# Nanobody swaps against a SirA family protein

The target is a SirA family protein from the bacterial family Pasteurellaceae, and the sequence used here may be just one domain of it.

Target sequence: MPVLDLRRYHCPIPLLMTKDALEKLAKGHYLEIQFGNTSAVKDFEVLCKEMGYRIISCKKLTALNGQIEYEMKISN

The binder is a nanobody (VHH) of 113 residues. None of the designs here has been made or assayed, so every structure and every effect on binding is a prediction.

Starting nanobody: DVQLVESGGGLVQPGGSLRLSCAASESIFRRNTLAWYRQGPGEQRELVAVITSEGNPYYADSVKGRFTISRDNAKNMVYLLMSNLRPEDTAVYYCNRLVGGPWGQGTQVTVSS

Predicted structure:
Amino acid sequence: MPVLDLRRYHCPIPLLMTKDALEKLAKGHYLEIQFGNTSAVKDFEVLCKEMGYRIISCKKLTALNGQIEYEMKISN
Amino acid sequence: DVQLVESGGGLVQPGGSLRLSCAASESIFRRNTLAWYRQGPGEQRELVAVITSEGNPYYADSVKGRFTISRDNAKNMVYLLMSNLRPEDTAVYYCNRLVGGPWGQGTQVTVSS
Repeated sequence: MPVLDLRRYHCPIPLLMTKDALEKLAKGHYLEIQFGNTSAVKDFEVLCKEMGYRIISCKKLTALNGQIEYEMKISN
Repeated sequence: DVQLVESGGGLVQPGGSLRLSCAASESIFRRNTLAWYRQGPGEQRELVAVITSEGNPYYADSVKGRFTISRDNAKNMVYLLMSNLRPEDTAVYYCNRLVGGPWGQGTQVTVSS
């Protein structure tokens, strides 16, 4: 399962990178994205809905430095 | 067969300009968002500029207002016009798809007085 680390990017780059990766995702395969507090969970939810992709899970995590991060798994 | 060829780099004085070019196969350029990245000595490769297949550009804050990305889909070329260059712009510059790899050799840009 490929993992796309978006934590170092700001709007609109995380969404553009996710869109590009999803367009190449084969049916029955998964993509994991990792993003931080510079991105909103809702924006990825809207993107997936508009593109017809399913969000399998979204985990809220606390990084070692105490910042909130997310891991989202997306299915084609 | 996928190949990426960056060119146009060189030595330039602060305040100068350079135009970088990238040639690649149609399979890289067709319907893809394209990007320029750069890597300075001992640094991670960082995103510099992005251009969508529709031609919409986006820039890193460090280069906004100084750099212009463009594409020519008929020639499968992407360009980076760099103006008002600063010593901190010194790096090897690479082109690719936005979520890309494998990478070309890049083109060296050196800004020094």

Residues are numbered sequentially along each chain, not by an antibody scheme. The site on the target consists of the loop residues R8, Y9 and P12 and the helical residues I13, L16, M17, K19, D20, A21, E23 and K24.

Each trial makes one or more swaps in the working design, meaning the best nanobody so far, and is compared with it. The first working design is the starting nanobody, which cannot be placed on the target with confidence.

## Trial 1: L98V

L98V, in the binder's CDR3, is predicted to bind worse. Valine keeps the position hydrophobic but is shorter than leucine and branches closer to the backbone. Neither version has a reliable placement on the target, so no particular contact can be blamed. L98 stays.

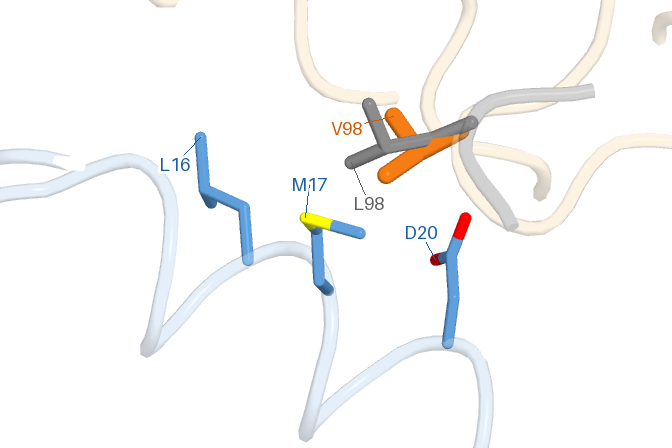
Close-up of L98V with target L16, M17 and D20, showing the old side chain in gray, the new one in orange and the target's residues in blue. Here and below, any dashes link polar atoms that lie close in one sampled model; only those that persist from model to model count as bonds in the text.

## Trial 2: N32F, Y58Q and R97K

Together, N32F in CDR1, Y58Q in CDR2 and R97K in CDR3 come out behind in the prediction. The binder gains an aromatic ring in one loop, loses one in another and keeps its positive charge in the third. The binding mode remains uncertain and the effects cannot be separated. All three swaps are dropped.

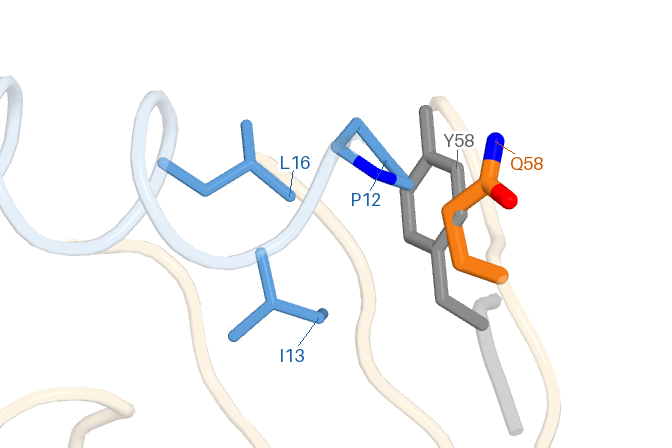
Close-up of Y58Q with target P12, I13 and L16.

## Trial 3: V99T

The CDR3 swap V99T is predicted to be neutral. Threonine has nearly the shape of valine, with a hydroxyl in place of a methyl group. The added polarity does not help the nanobody settle on the target, and the working design keeps V99.

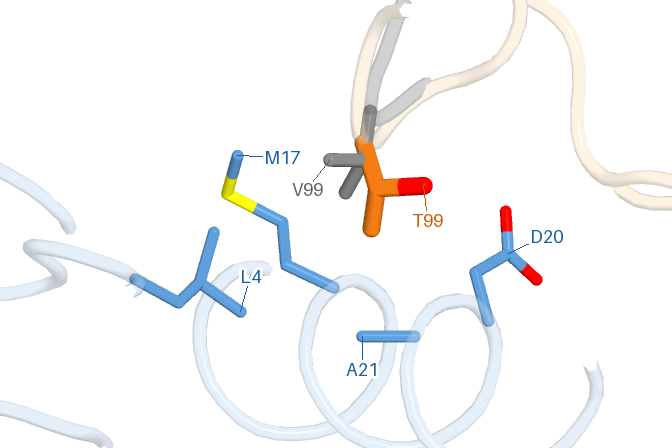
Close-up of V99T with target L4, M17, D20 and A21.

## Trial 4: L98S

L98S underperforms in silico. Serine removes most of the hydrophobic surface at this CDR3 position and offers a small polar group instead. That surface may matter, although the complex is too uncertain to show what it would touch. The swap is not kept.

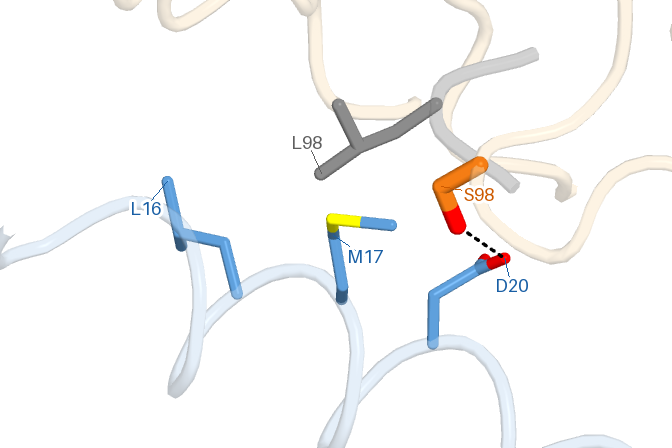
Close-up of L98S with target L16, M17 and D20.

## Trial 5: V99K

With V99K, the nanobody is predicted to bind worse. A compact hydrophobic side chain in CDR3 becomes long, flexible and positively charged. Such a group is costly to bury without a partner, but there is no dependable structure to check that idea against. V99 remains.

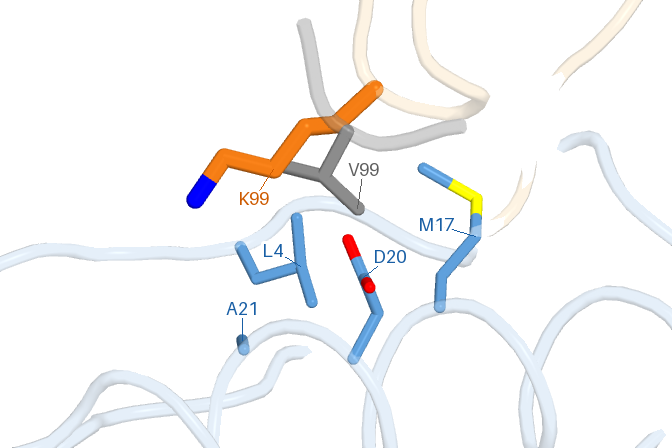
Close-up of V99K with target L4, M17, D20 and A21.

## Trial 6: N32Q, R97K and L98R

The combination of N32Q, R97K and L98R is predicted to be deleterious. The first two are conservative swaps in CDR1 and CDR3, while the third replaces a hydrophobic CDR3 residue with a charged one. L98R is the largest chemical change, but this trial does not isolate it and gives no trustworthy contacts. None is carried forward.

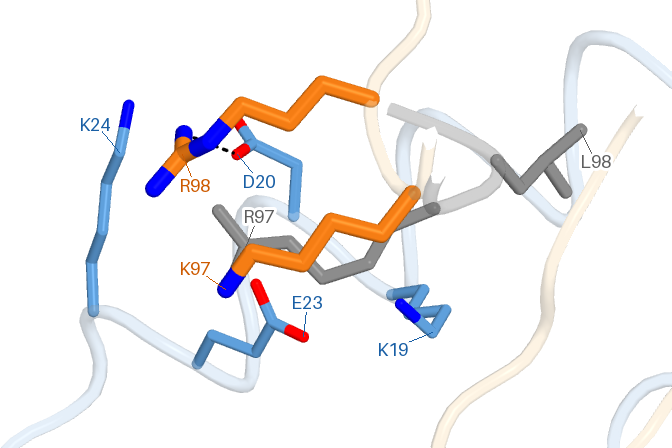
Close-up of L98R and R97K with target K19, D20, E23 and K24, with the old binder laid onto the new pose.

## Trial 7: V99M

V99M comes out about level in the prediction. Methionine is longer and more flexible than valine and still hydrophobic, yet the nanobody's placement stays unresolved. So far, this CDR3 position has tolerated uncharged replacements without gaining from them. The working design is unchanged.

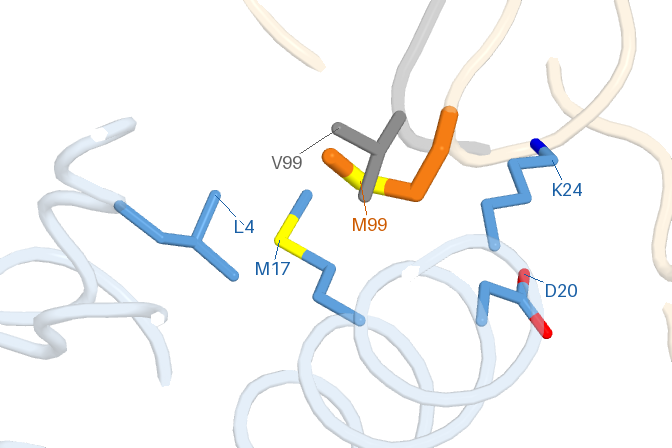
Close-up of V99M with target L4, M17, D20 and K24.

## Trial 8: L98T

Swapping in threonine with L98T is predicted to weaken binding. Like valine and serine, threonine is smaller than leucine, which hints that this CDR3 position needs some reach. No reliable interface is available to confirm it, and leucine is retained.

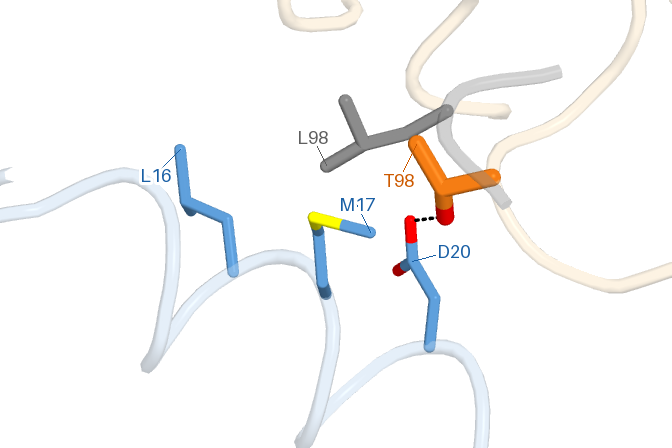
Close-up of L98T with target L16, M17 and D20.

## Trial 9: L98G

L98G comes out behind in the prediction. Glycine removes the side chain altogether and lets the CDR3 backbone move more freely. Either change could be costly, and the uncertain complex cannot distinguish them. The swap is discarded.

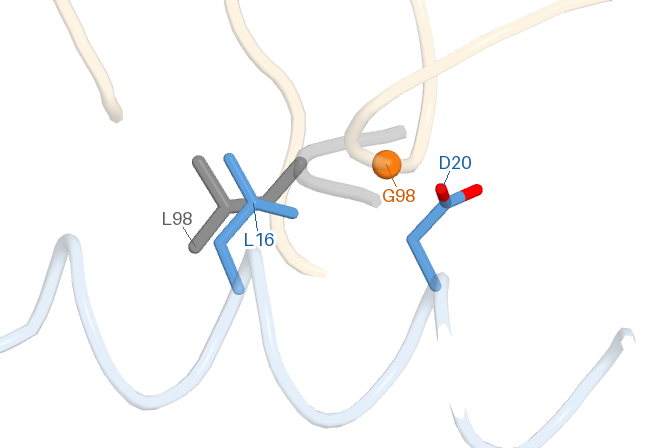
Close-up of L98G with target L16 and D20, with the old binder laid onto the new pose.

## Trial 10: V50Q, T52Y and Y58F

A nanobody carrying V50Q, T52Y and Y58F underperforms in silico. These swaps reshape CDR2, making position 50 polar, putting a bulky ring at 52 and removing the hydroxyl at 58. No convincing binding mode appears, and the loss cannot be assigned to any one of them. The original CDR2 stays.

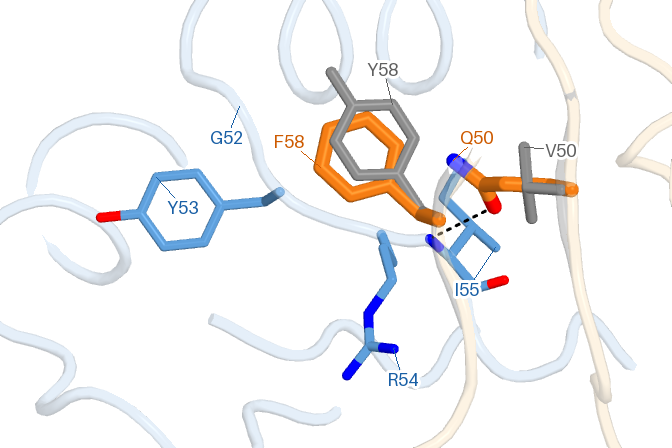
Close-up of Y58F and V50Q with target G52, Y53, R54 and I55, with the old binder laid onto the new pose.

## Trial 11: L98K

L98K is predicted to bind worse. Lysine has the length that the smaller replacements lack, but it ends in a positive charge. Contacts again offer no explanation, though the series suggests that both the size and the nonpolar character of leucine count. The starting nanobody remains the working design.

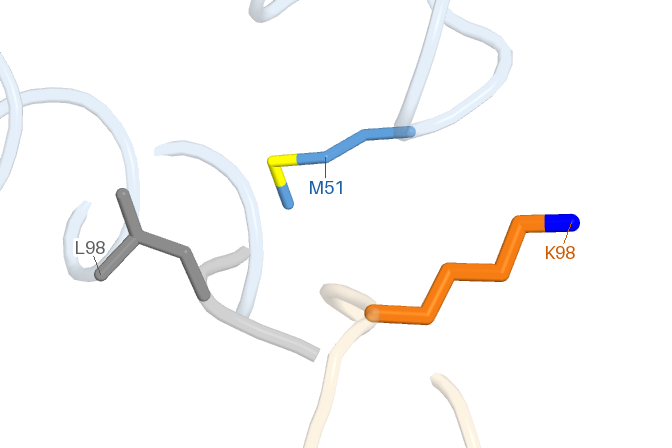
Close-up of L98K with target M51, with the old binder laid onto the new pose.

## Trial 12: T33N

T33N, in CDR1, is predicted to bind better. Where the threonine version has no settled placement, the nanobody now docks with confidence, and its N33 both hydrogen-bonds to target D20 and rests against it.

The amide of asparagine is a good hydrogen-bond donor for an aspartate carboxylate, and this pairing may help fix CDR1 against the target's helix. T33N joins the working design.

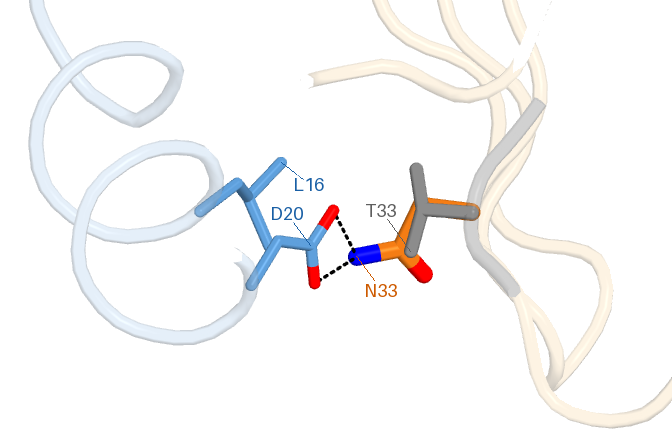
Close-up of T33N with target L16 and D20.

## Trial 13: N33S

N33S is predicted to be neutral. The binder's N33 packs against target D20 and hydrogen-bonds to it. S33 loses the packing but keeps hydrogen bonding to D20, now with a backbone bond as well. Elsewhere, binder N32 gains a hydrogen bond to target K24, binder R45 gains a backbone hydrogen bond to target R8, and binder V99 stops packing against D20.

These gains and losses appear to balance. Since the original threonine also carries a hydroxyl, the ability to donate a hydrogen bond cannot be the whole explanation. Its branch next to the backbone, which serine and asparagine both lack, may fit poorly here. The working design keeps N33.

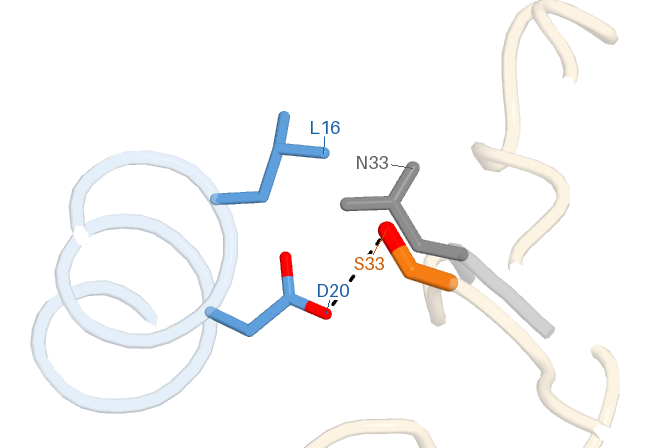
Close-up of N33S with target L16 and D20.

## Trial 14: L98H

L98H is predicted to be strongly deleterious. In the working design, binder L98 lies against target L16 and M17, a hydrophobic patch on the helix. With histidine in its place, the nanobody no longer has a credible position on the target.

A flat, polar ring is probably a poor match for these nonpolar side chains. The patch also offers a plausible reading of the earlier swaps at 98: valine, serine, threonine and glycine would be too small to cover it, and lysine would bring a charge to it. L98 is kept.

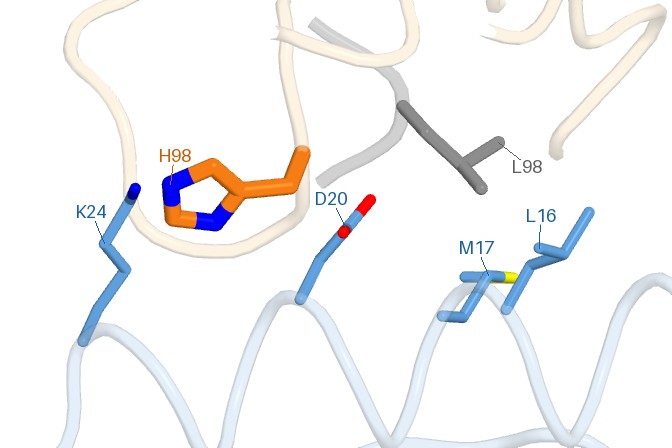
Close-up of L98H with target L16, M17, D20 and K24.

## Trial 15: R97E

With R97E in CDR3, the nanobody outperforms the working design in silico. Binder R97 sits close to target K24, putting like charges side by side. E97 forms a salt bridge with that same lysine.

The gain most likely comes from turning a repulsion into an attraction. The earlier R97K swaps, made only in combinations, kept the positive charge and so never tested this. R97E is carried forward alongside T33N.

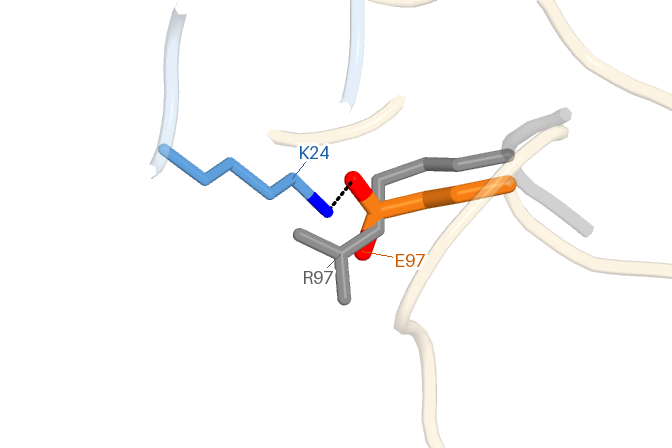
Close-up of R97E with target K24.

## Trial 16: N32W

The CDR1 swap N32W is predicted to be beneficial. Binder N32 has no lasting contact with the target, whereas W32 packs against target D20, E23 and K24.

Although these residues are charged, their side chains have carbon stems on which a broad indole ring can lie while the tips stay exposed to water. That added contact surface is the likely source of the gain. Phenylalanine and glutamine appeared here only with other swaps, in nanobodies of uncertain placement, so they do not show whether a smaller side chain would serve. W32 enters the working design.

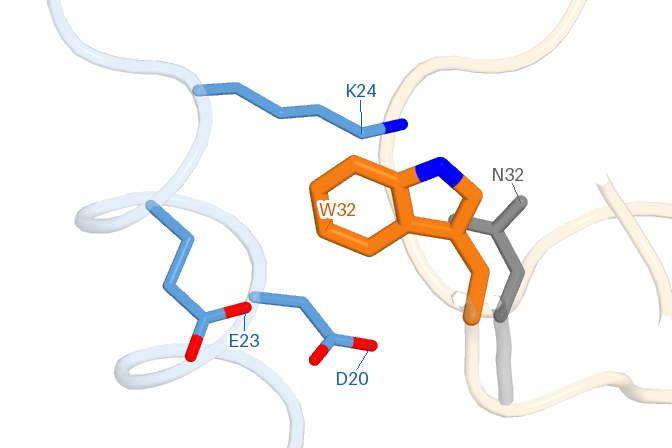
Close-up of N32W with target D20, E23 and K24.

## Trial 17: F29I, S53R and G100P

F29I, S53R and G100P together come out ahead in the prediction. Position 29 in the binder's CDR1 makes no persistent target contact as either phenylalanine or isoleucine. In CDR2, S53 has none either, but R53 forms salt bridges with target D20 and E23 while also approaching the like charge of target K19. In CDR3, G100 only grazes target K24, and P100 has no regular contact.

The salt bridges are the most visible change, but proline could stiffen CDR3 and isoleucine could alter how CDR1 folds. No single swap can be credited, and all three are carried forward.

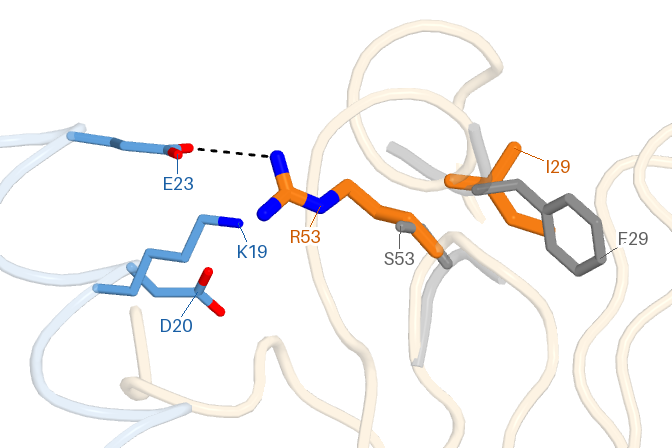
Close-up of S53R and F29I with target K19, D20 and E23.

## Trial 18: R53Q

R53Q is predicted to leave binding about the same. The binder's arginine has salt bridges to target D20 and E23 and an unfavorable neighbor in target K19. Glutamine gives up all of these and makes no consistent contact.

The salt bridges therefore seem to add little overall, perhaps because repulsion from K19 and the cost of shedding water offset them. The gain in the previous trial may owe more to F29I or G100P, though neither is tested alone. The working design retains R53.

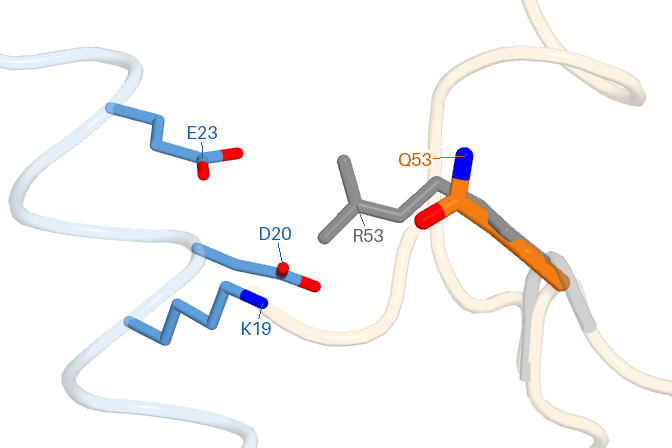
Close-up of R53Q with target K19, D20 and E23.

## Trial 19: L98R

With L98R, the nanobody is predicted to bind far worse. Binder L98 packs against target L16 and M17. R98 still touches L16 and gains a salt bridge with target D20, but it loses M17. Other contacts change too: binder W32 no longer packs against D20, binder V50 loses target I13, and binder R53 is no longer close to target K19.

Arginine appears to reach for the aspartate at the expense of the hydrophobic patch, shifting the wider interface. Neither the new salt bridge nor the relief of a like-charge approach makes up for this. L98 stays.

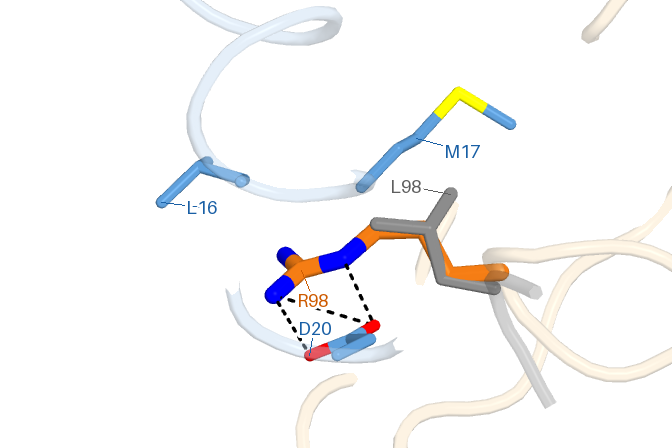
Close-up of L98R with target L16, M17 and D20.

## The final design

The best design overall is the one from trial 17, carrying F29I, N32W, T33N, S53R, R97E and G100P. It is predicted to bind far better than the starting nanobody, and its interface is modelled with confidence.

Final nanobody: DVQLVESGGGLVQPGGSLRLSCAASESIIRRWNLAWYRQGPGEQRELVAVITREGNPYYADSVKGRFTISRDNAKNMVYLLMSNLRPEDTAVYYCNELVPGPWGQGTQVTVSS

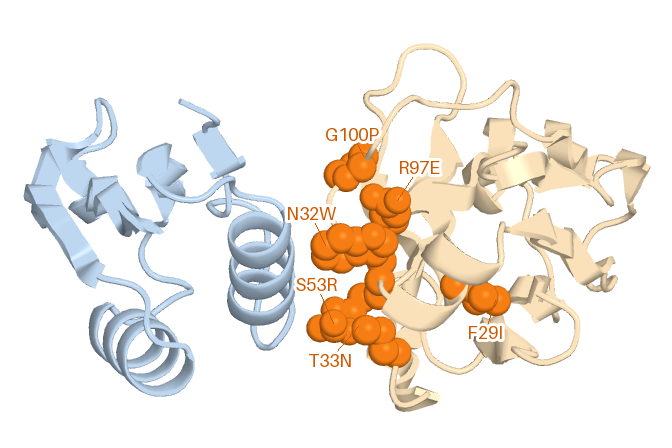
The whole final complex, with the target in pale blue, the binder in pale orange and the side chains that differ from the start as orange spheres.

## What this target wants from a binder

The predictions favor nonpolar cover for the target's hydrophobic patch. Binder L98 lies on target L16 and M17, and every replacement tried there, whether smaller, polar or charged, is predicted to bind worse. Beside it, binder V99 packs against target M17, D20 and A21 and makes a backbone hydrogen bond to K24. In the starting nanobody, that position tolerates threonine and methionine but not lysine.

CDR2 and the framework extend this surface. Binder V50 meets target I13, T52 meets target L16, and Y58 meets target P12 and L16. In the framework, L47 rests on target Y9 and I13, and R45 makes a backbone hydrogen bond to target R8. None of these binder positions is tested alone, so the evidence for them is mainly structural.

Along the charged part of the helix, the predictions favor asparagine or serine at binder position 33 to hydrogen-bond with target D20, glutamate at 97 to pair with target K24, and tryptophan at 32 to lie across target D20, E23 and K24. Position 53 does about as well with glutamine as with arginine, and the separate roles of I29 and P100 are unresolved.

The predictions argue against threonine at binder position 33, a positive charge facing target K24, and above all giving up the hydrophobic packing of L98, even in exchange for a salt bridge.